The target was a polymerase nucleotidyl transferase domain-containing protein from the Bacteroidota/Chlorobiota group: MLLVEIAVDITGKIKDFVSELEKQNLHVEQVFLFGSYAKGTFNEWSDIDIAVVSNDFCGIRLFDKEKMIKAIAAIDFSLSPLPFRPEDFDESNLFVKEILETGIRII

The starting binder was a 125-residue nanobody, numbered sequentially here rather than by an antibody scheme: QVQLQESGGGLVQPGGSLRLSCAASGFNVSDSGMSWVRQAPGEGREWVSYINIKGDFIYYADSVKGRFTIARDNVKNTLYLLMDSLKSDDTAVYYCARRRPRGSGSESLDGFAVWGQGTQVTVSS

Co-folded model of the target and the binder:
Amino acid sequence: MLLVEIAVDITGKIKDFVSELEKQNLHVEQVFLFGSYAKGTFNEWSDIDIAVVSNDFCGIRLFDKEKMIKAIAAIDFSLSPLPFRPEDFDESNLFVKEILETGIRII
Amino acid sequence: QVQLQESGGGLVQPGGSLRLSCAASGFNVSDSGMSWVRQAPGEGREWVSYINIKGDFIYYADSVKGRFTIARDNVKNTLYLLMDSLKSDDTAVYYCARRRPRGSGSESLDGFAVWGQGTQVTVSS
């Protein structure tokens, strides 16, 4: 499979996932692809790591991940979304800084 | 050869507990997402639980949430399903499954490629 075909497929899955979250009244402000798919080091078993930014997250990762479970199951189990409130998604966090510098903005 | 072997099923009373095991060979259980799926008599497959590669994203179907726990032992190369507060509706053959690799065809909600032979769980009074 060509790299461009993989990029289109992954982008399509991420957009379908966001549409599913919006149907559940979770408004998505930003999505960044990061990890192996953003770096080009993925293999066929890799998770699709994405940062999901929303004011609808409460900021407790356990609860915020729970809000996304049905959308993951509906679209693709390989999706690995990490939830962020907007005020937490900035360069003062070194992990977020890496996402902003090396990730690929999808939304 | 990639294989999955389930065990630990049996007959149990309502309210009882069981631990199912899924021994993997030919791959490490930590190298892909893994799932438990069940099939009751005369019904289609029902997804039960999922754990991703990192183990930091875990799913349960609503019908089992709070009662079942998925766990992984990388040393024993084994996936577990700890079942508590069992009900008659939990009667089924339980399968473990390995998530389907990317690029092997179109993906559906049923994105798992490797299955064990299953282990029977029967909950009866």

The site took in the target's loop around W45, the acidic D47 and D49, a helix bearing I69 and I72, and the stretch from F77 to P81. The nanobody met it mainly through CDR2 and CDR3, with some framework contact. All structures and binding changes here came from a computational model judging predicted interfaces, and none was measured.

The first variant was R99K in CDR3, where the arginine paired with target D47, hydrogen-bonded to the backbone of W45 and S46, and lay against F77 and S78. Swapped into the parent, it impaired predicted binding. The variant could not be placed reliably, but lysine perhaps failed to reproduce the guanidinium's spread of bonds.

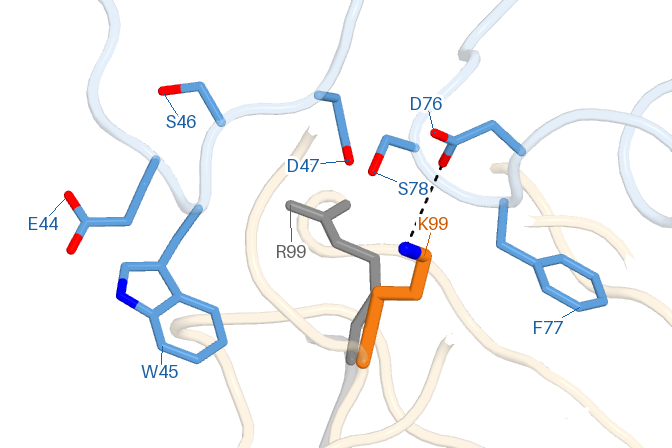
R99K, with the old side chain gray, the new one orange, and target residues including W45, S46 and D47 blue. The close-ups each come from a single predicted structure, whose polar contacts are dashed; the description keeps to bonds found in a majority of the models.

K54R and P101L came together. Binder K54 had formed a salt bridge with target D49, while P101 rested on E44 and W45. With both mutations, the binder was predicted to grip better, and it became the parent. The pose shifted: R54 kept the bridge and reached target S80 and L82, while L101 met I10 and I48 and made a backbone hydrogen bond with E44. Binder R99 now paired with target D76. Longer reach plausibly helped, though this comparison could not apportion the credit.

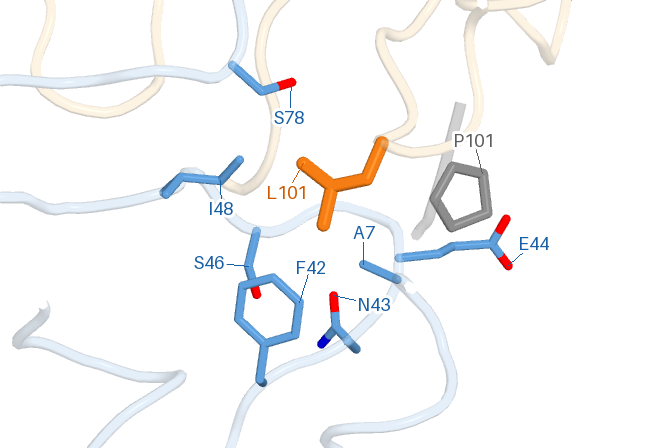
P101L near target F42, E44 and I48, with the old binder laid onto the new pose.

A113K changed a CDR3 alanine that lay against target W45. The substitution reduced predicted affinity. Lysine still touched W45, so the contacts did not explain the loss.

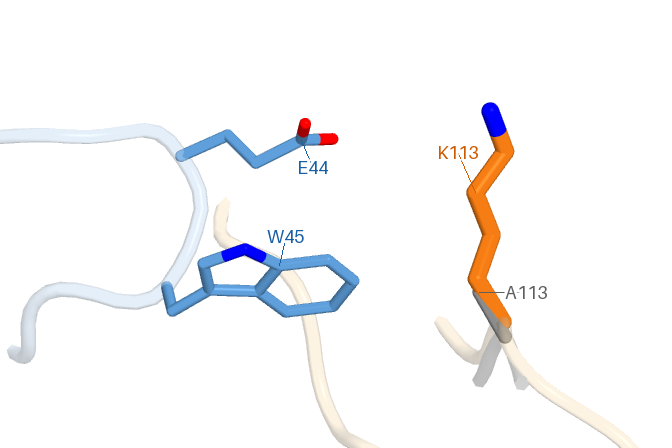
A113K beside target E44 and W45.

F57T replaced a CDR2 ring nestled among target K65, I69, I72 and P81. In the parent, this change severely impaired modelled binding. No reliable pose emerged; a short, polar threonine probably could not cover that largely nonpolar surface.

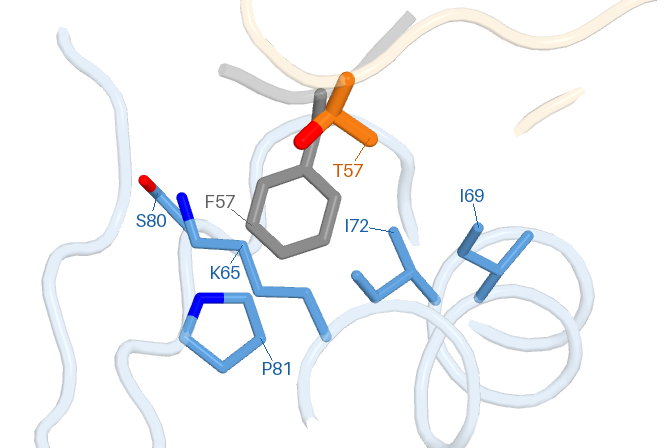
F57T among target K65, I69, I72 and P81.

F57L changed the same ring, alongside S106G in CDR3, where the serine hydrogen-bonded to the target backbone at I72, A73, D76 and F77. With this pair, the computed grip was far weaker. L57 touched only target S80, and G106 made no lasting contact. Two attachments had gone at once, and either could have mattered.

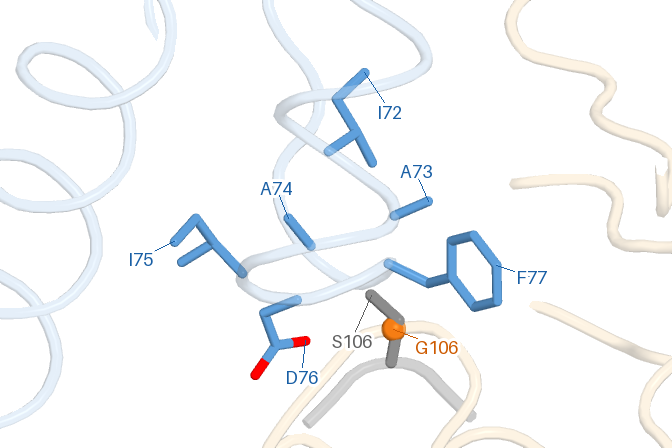
S106G beside target I72, A73, D76 and F77.

Y59F removed the hydroxyl from a CDR2 tyrosine lying on target I69, I72 and F77. The substitution enhanced predicted affinity and was carried forward. F59 kept those neighbours and added A73, and binder Y50 regained a hydrogen bond to the target F77 backbone that had been lost in the pose shift. This greasy patch seemingly preferred a ring with no polar group to accommodate.

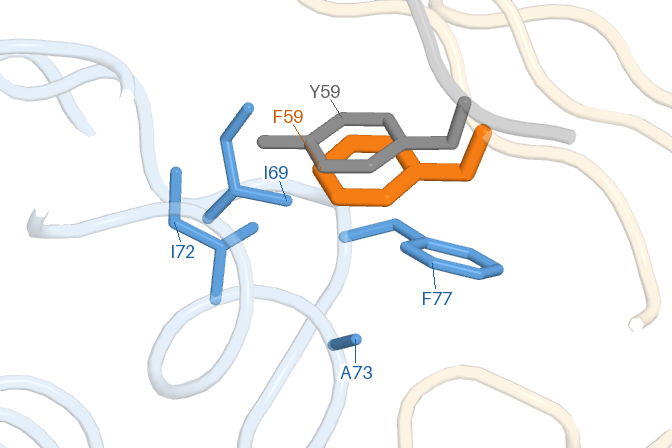
Y59F against target I69, I72, A73 and F77.

S106G returned with S108L, pairing the backbone-binding serine with one that had no stable target partner. Introduced into the parent, the two mutations weakened predicted binding. L108 found target F77, but G106 let go, and binder L101 no longer lay against target E44 and I48. The new hydrophobic contact apparently did not repay those losses.

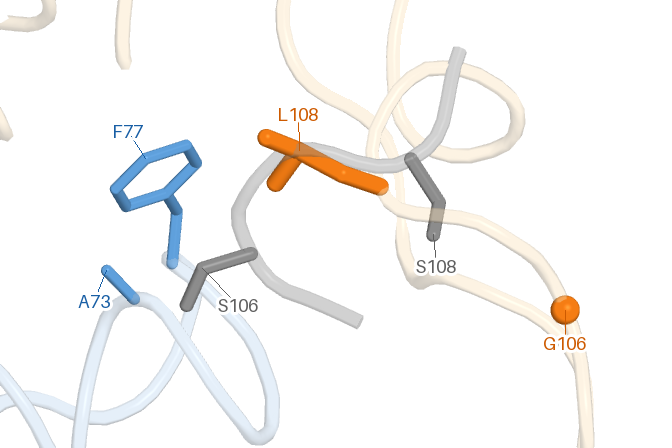
S106G and S108L near target A73 and F77, with the old binder laid onto the new pose.

F59L altered the ring spanning target I69, I72, A73 and F77. With leucine there, the binder was expected to grip less well. L59 held I69 and F77 but lost I72 and A73, suggesting that the position needed a ring's breadth as well as hydrophobicity.

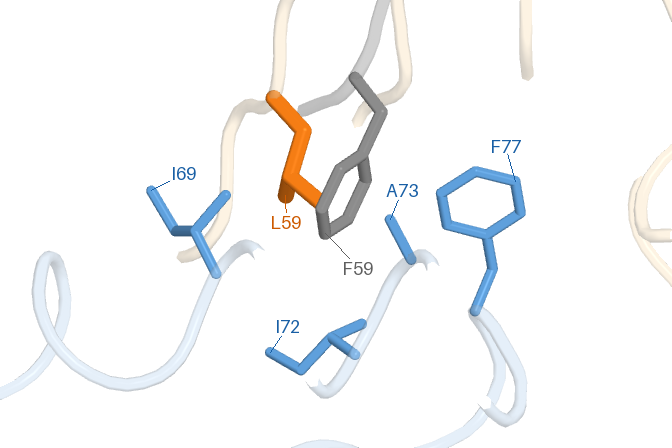
F59L against target I69, I72, A73 and F77.

S32N and N52P changed a CDR1 serine touching target W45 and a CDR2 asparagine grazing D47 and S80. Together they sharply reduced predicted affinity. There was no trustworthy pose to inspect. Proline may have distorted CDR2, or the new asparagine may have crowded W45.

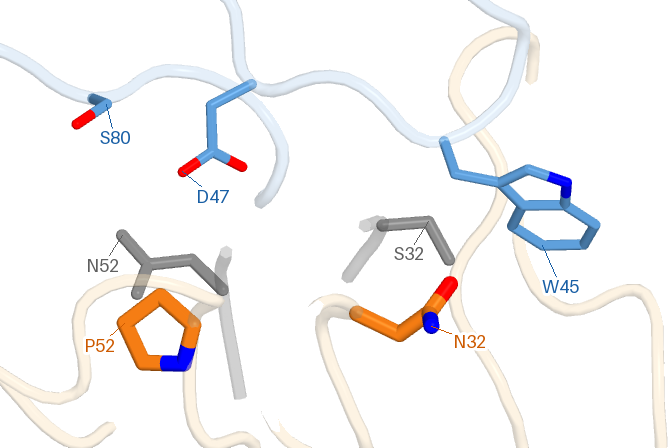
S32N and N52P near target W45, D47 and S80.

R54K was combined with F57N. The arginine had engaged target D49, S80 and L82, close to the like-charged K65, and the ring had occupied its patch around I69 and I72. These changes badly impaired modelled binding. K54 kept bonds to D49 and S80 but lost L82, while N57 only skimmed the target. Given the threonine result, losing the ring could have accounted for much of the fall.

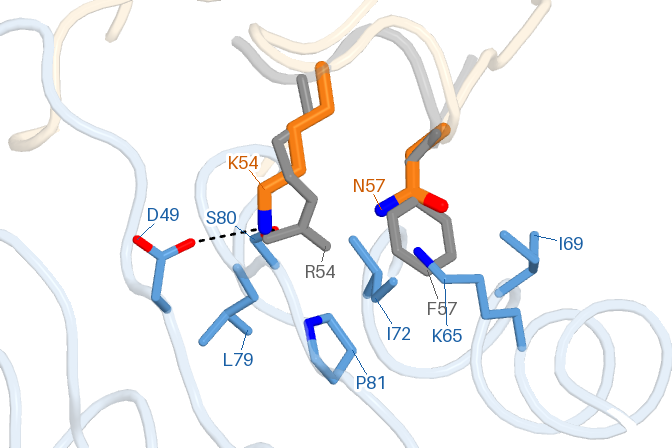
R54K and F57N among target D49, K65, I69, I72 and S80.

D56L removed a CDR2 aspartate that formed a salt bridge with target K65. With it, the predicted grip loosened. L56 offered K65 only a backbone hydrogen bond, and binder R54 lost its hydrogen bond to target S80 and its contact with L82. The acid probably both matched the lysine and helped position the nearby arginine.

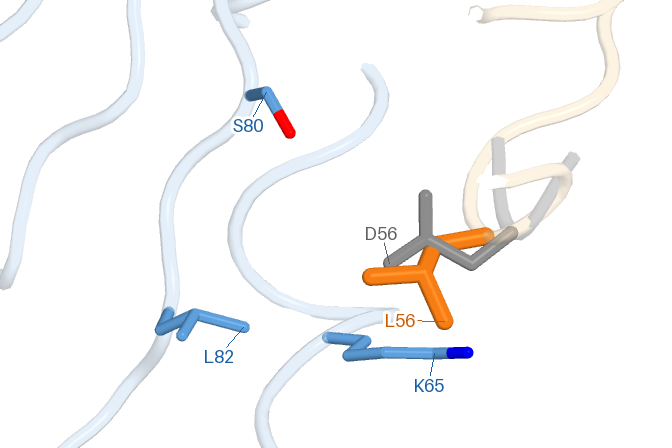
D56L near target K65, S80 and L82.

L101P restored the original proline where leucine touched target I10, F42, E44 and I48. The substitution greatly reduced computed affinity. Proline fell back onto E44 and W45 without the backbone hydrogen bond, and binder I53, R54 and R99 also lost contacts. This isolated the value of leucine in this parent, likely its nonpolar reach and a backbone NH that proline lacks.

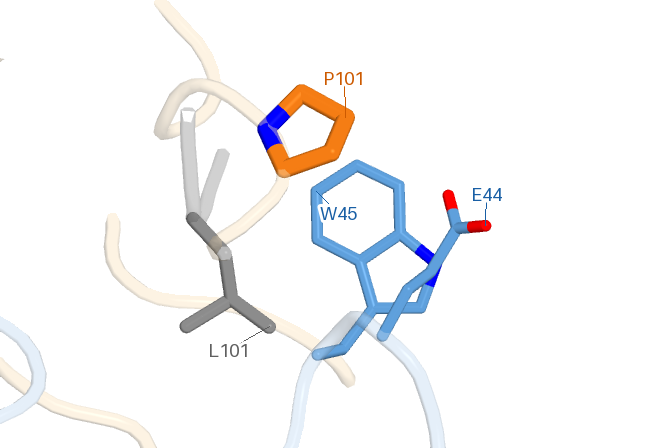
L101P beside target E44 and W45, with the old binder laid onto the new pose.

S32W and E107T replaced the serine against target W45 and a CDR3 glutamate against F77. Placed in the parent, they strongly impaired predicted binding. The model gave no dependable arrangement. Tryptophan might have been too bulky beside W45, but its effect could not be separated from the threonine's.

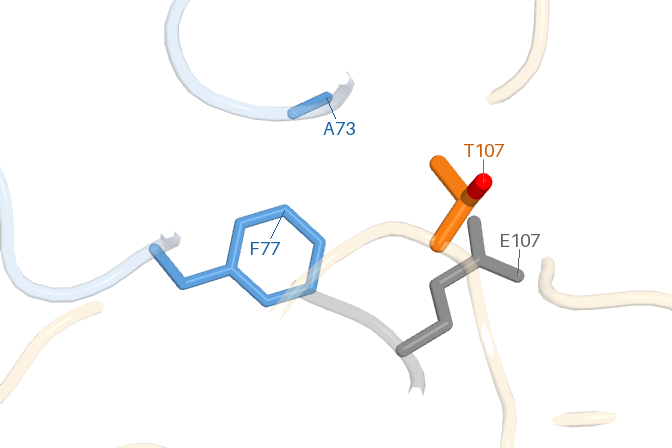
E107T near target A73 and F77.

R98I and G105W were both in CDR3, where the arginine leaned on target W45 and the glycine brushed I75. With these two, the binder was predicted to grip far worse. The pose was again uncertain, leaving lost cover on W45 and crowding by the new tryptophan as possible causes.

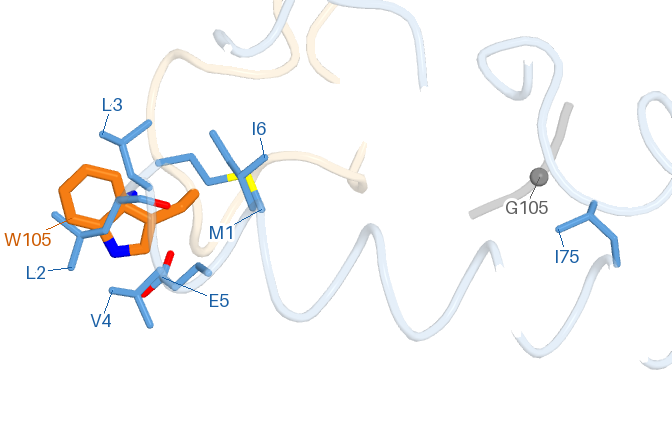
G105W near target M1 to I6 and I75, with the variant laid onto the parent's pose.

G105S changed that lightly engaged glycine alone. The substitution was about neutral for predicted affinity and was not kept. Serine likewise just brushed target I75, so there seemed to be room for a small side chain but little for it to gain.

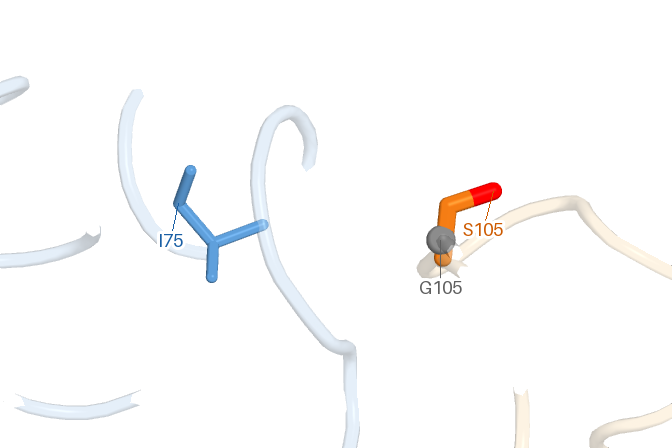
G105S beside target I75.

G105E followed, together with I53L in CDR2, where the isoleucine contacted target S46 and D47 and bonded to D47 through its backbone. Swapped into the parent, the pair impaired modelled binding. L53 retained D47 but lost S46, and E105 hardly engaged I75. Either leucine's different branching or an unpartnered charge could have been responsible.

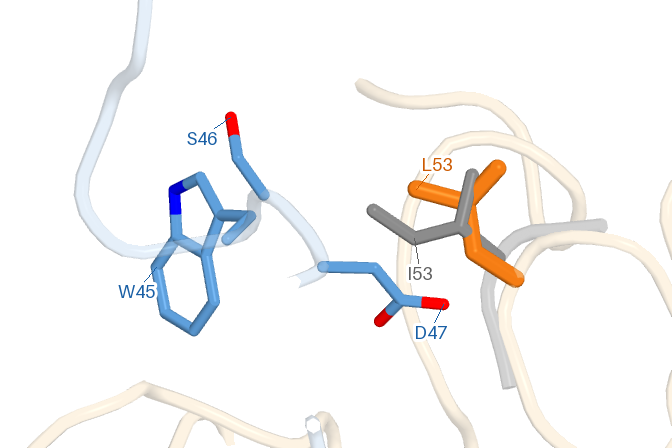
I53L near target W45, S46 and D47.

I53V shortened the same isoleucine, while R102Y replaced a CDR3 arginine touching target M1. With both, the expected grip was about the same, and the parent stayed. V53 kept the backbone bond to target D47 but lost S46, and Y102 added I6. Unless the two effects cancelled, the S46 contact was worth little.

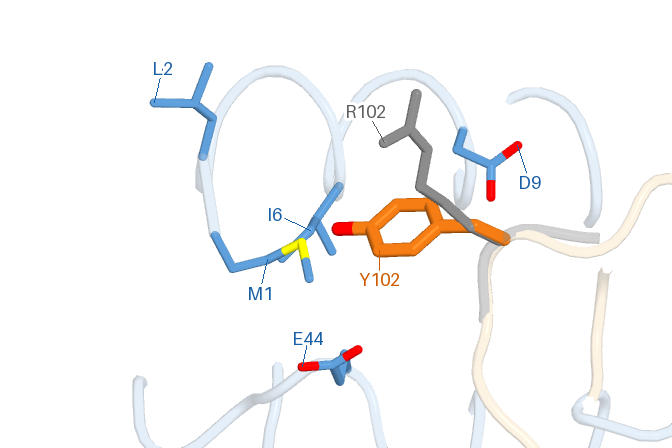
R102Y near target M1, I6 and D9.

R99K was then tried again, in a parent whose arginine had only a salt bridge to target D76. The substitution enhanced predicted affinity and was kept. K99 preserved the bridge and added a hydrogen bond to target S78, although binder G103 lost its bond to K13. The same mutation had been unfavorable at the start. Most likely the shifted pose had changed the job, from a branched network around D47 to a simpler one that suited lysine.

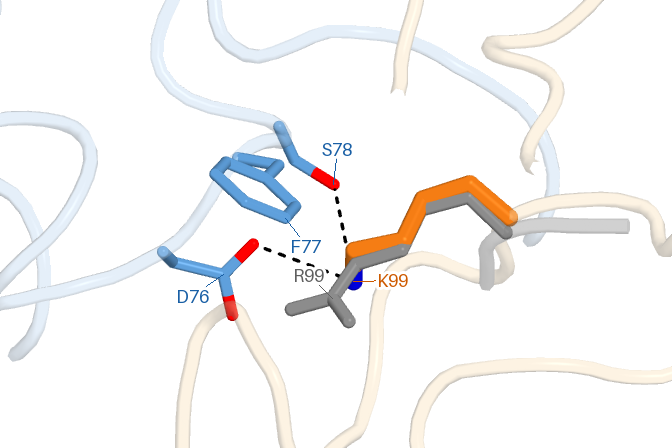
R99K beside target D76, F77 and S78.

F57M put a flexible side chain in place of the ring among target K65, I69, I72 and P81. In the new parent, it impaired predicted binding. Methionine reached K65 and I72 but not I69 or P81, suggesting that a slender nonpolar chain could only partly stand in for the ring.

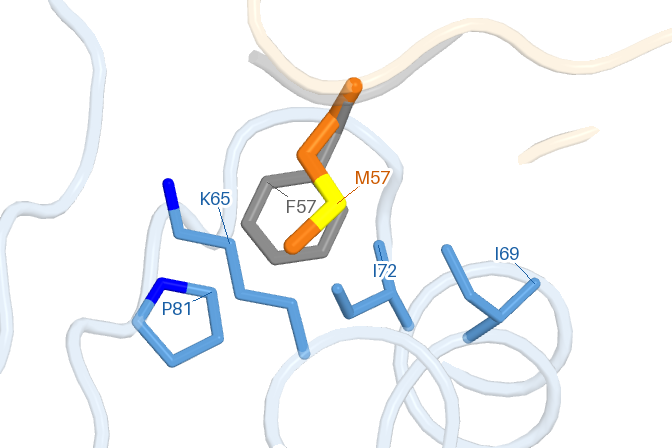
F57M among target K65, I69, I72 and P81.

The best design carried K54R, Y59F, R99K and P101L, and was predicted to bind far better than the start, with a confidently modelled interface: QVQLQESGGGLVQPGGSLRLSCAASGFNVSDSGMSWVRQAPGEGREWVSYINIRGDFIFYADSVKGRFTIARDNVKNTLYLLMDSLKSDDTAVYYCARKRLRGSGSESLDGFAVWGQGTQVTVSS

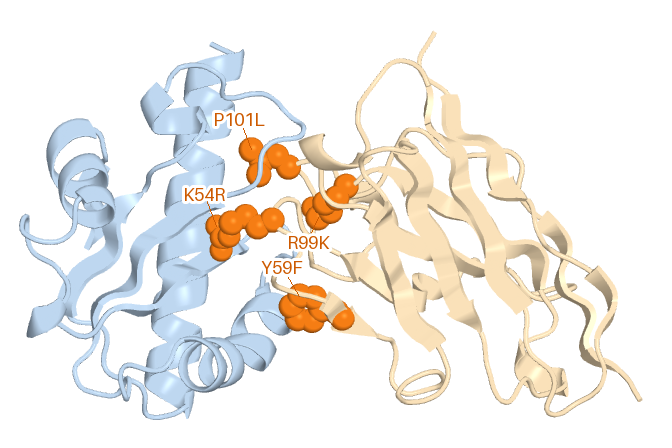
The final complex, with the target pale blue, the binder pale orange, and the side chains that differ from the start as orange spheres.

For this target, the predictions favored phenylalanines at binder positions 57 and 59, spread over the helix bearing I69 and I72. Every variant that replaced F57 fared worse, and at 59 phenylalanine beat both tyrosine and leucine. They also favored leucine at 101, reaching target I10 and I48 while its backbone bonded to E44. Around these nonpolar anchors they preferred matched charges: aspartate at 56 for target K65, lysine at 99 for D76 once the pose had shifted, and a basic residue at 54 for D49, though arginine's advantage there was never isolated.

Small polar or aliphatic replacements for the rings, proline at 101, leucine at 56 and lysine at 113 were disfavored. On the weaker evidence of paired mutations, the predictions also favored keeping binder S106 against the target backbone, leaving S32 and R98 beside target W45, and avoiding proline at 52 and bulk or negative charge at 105.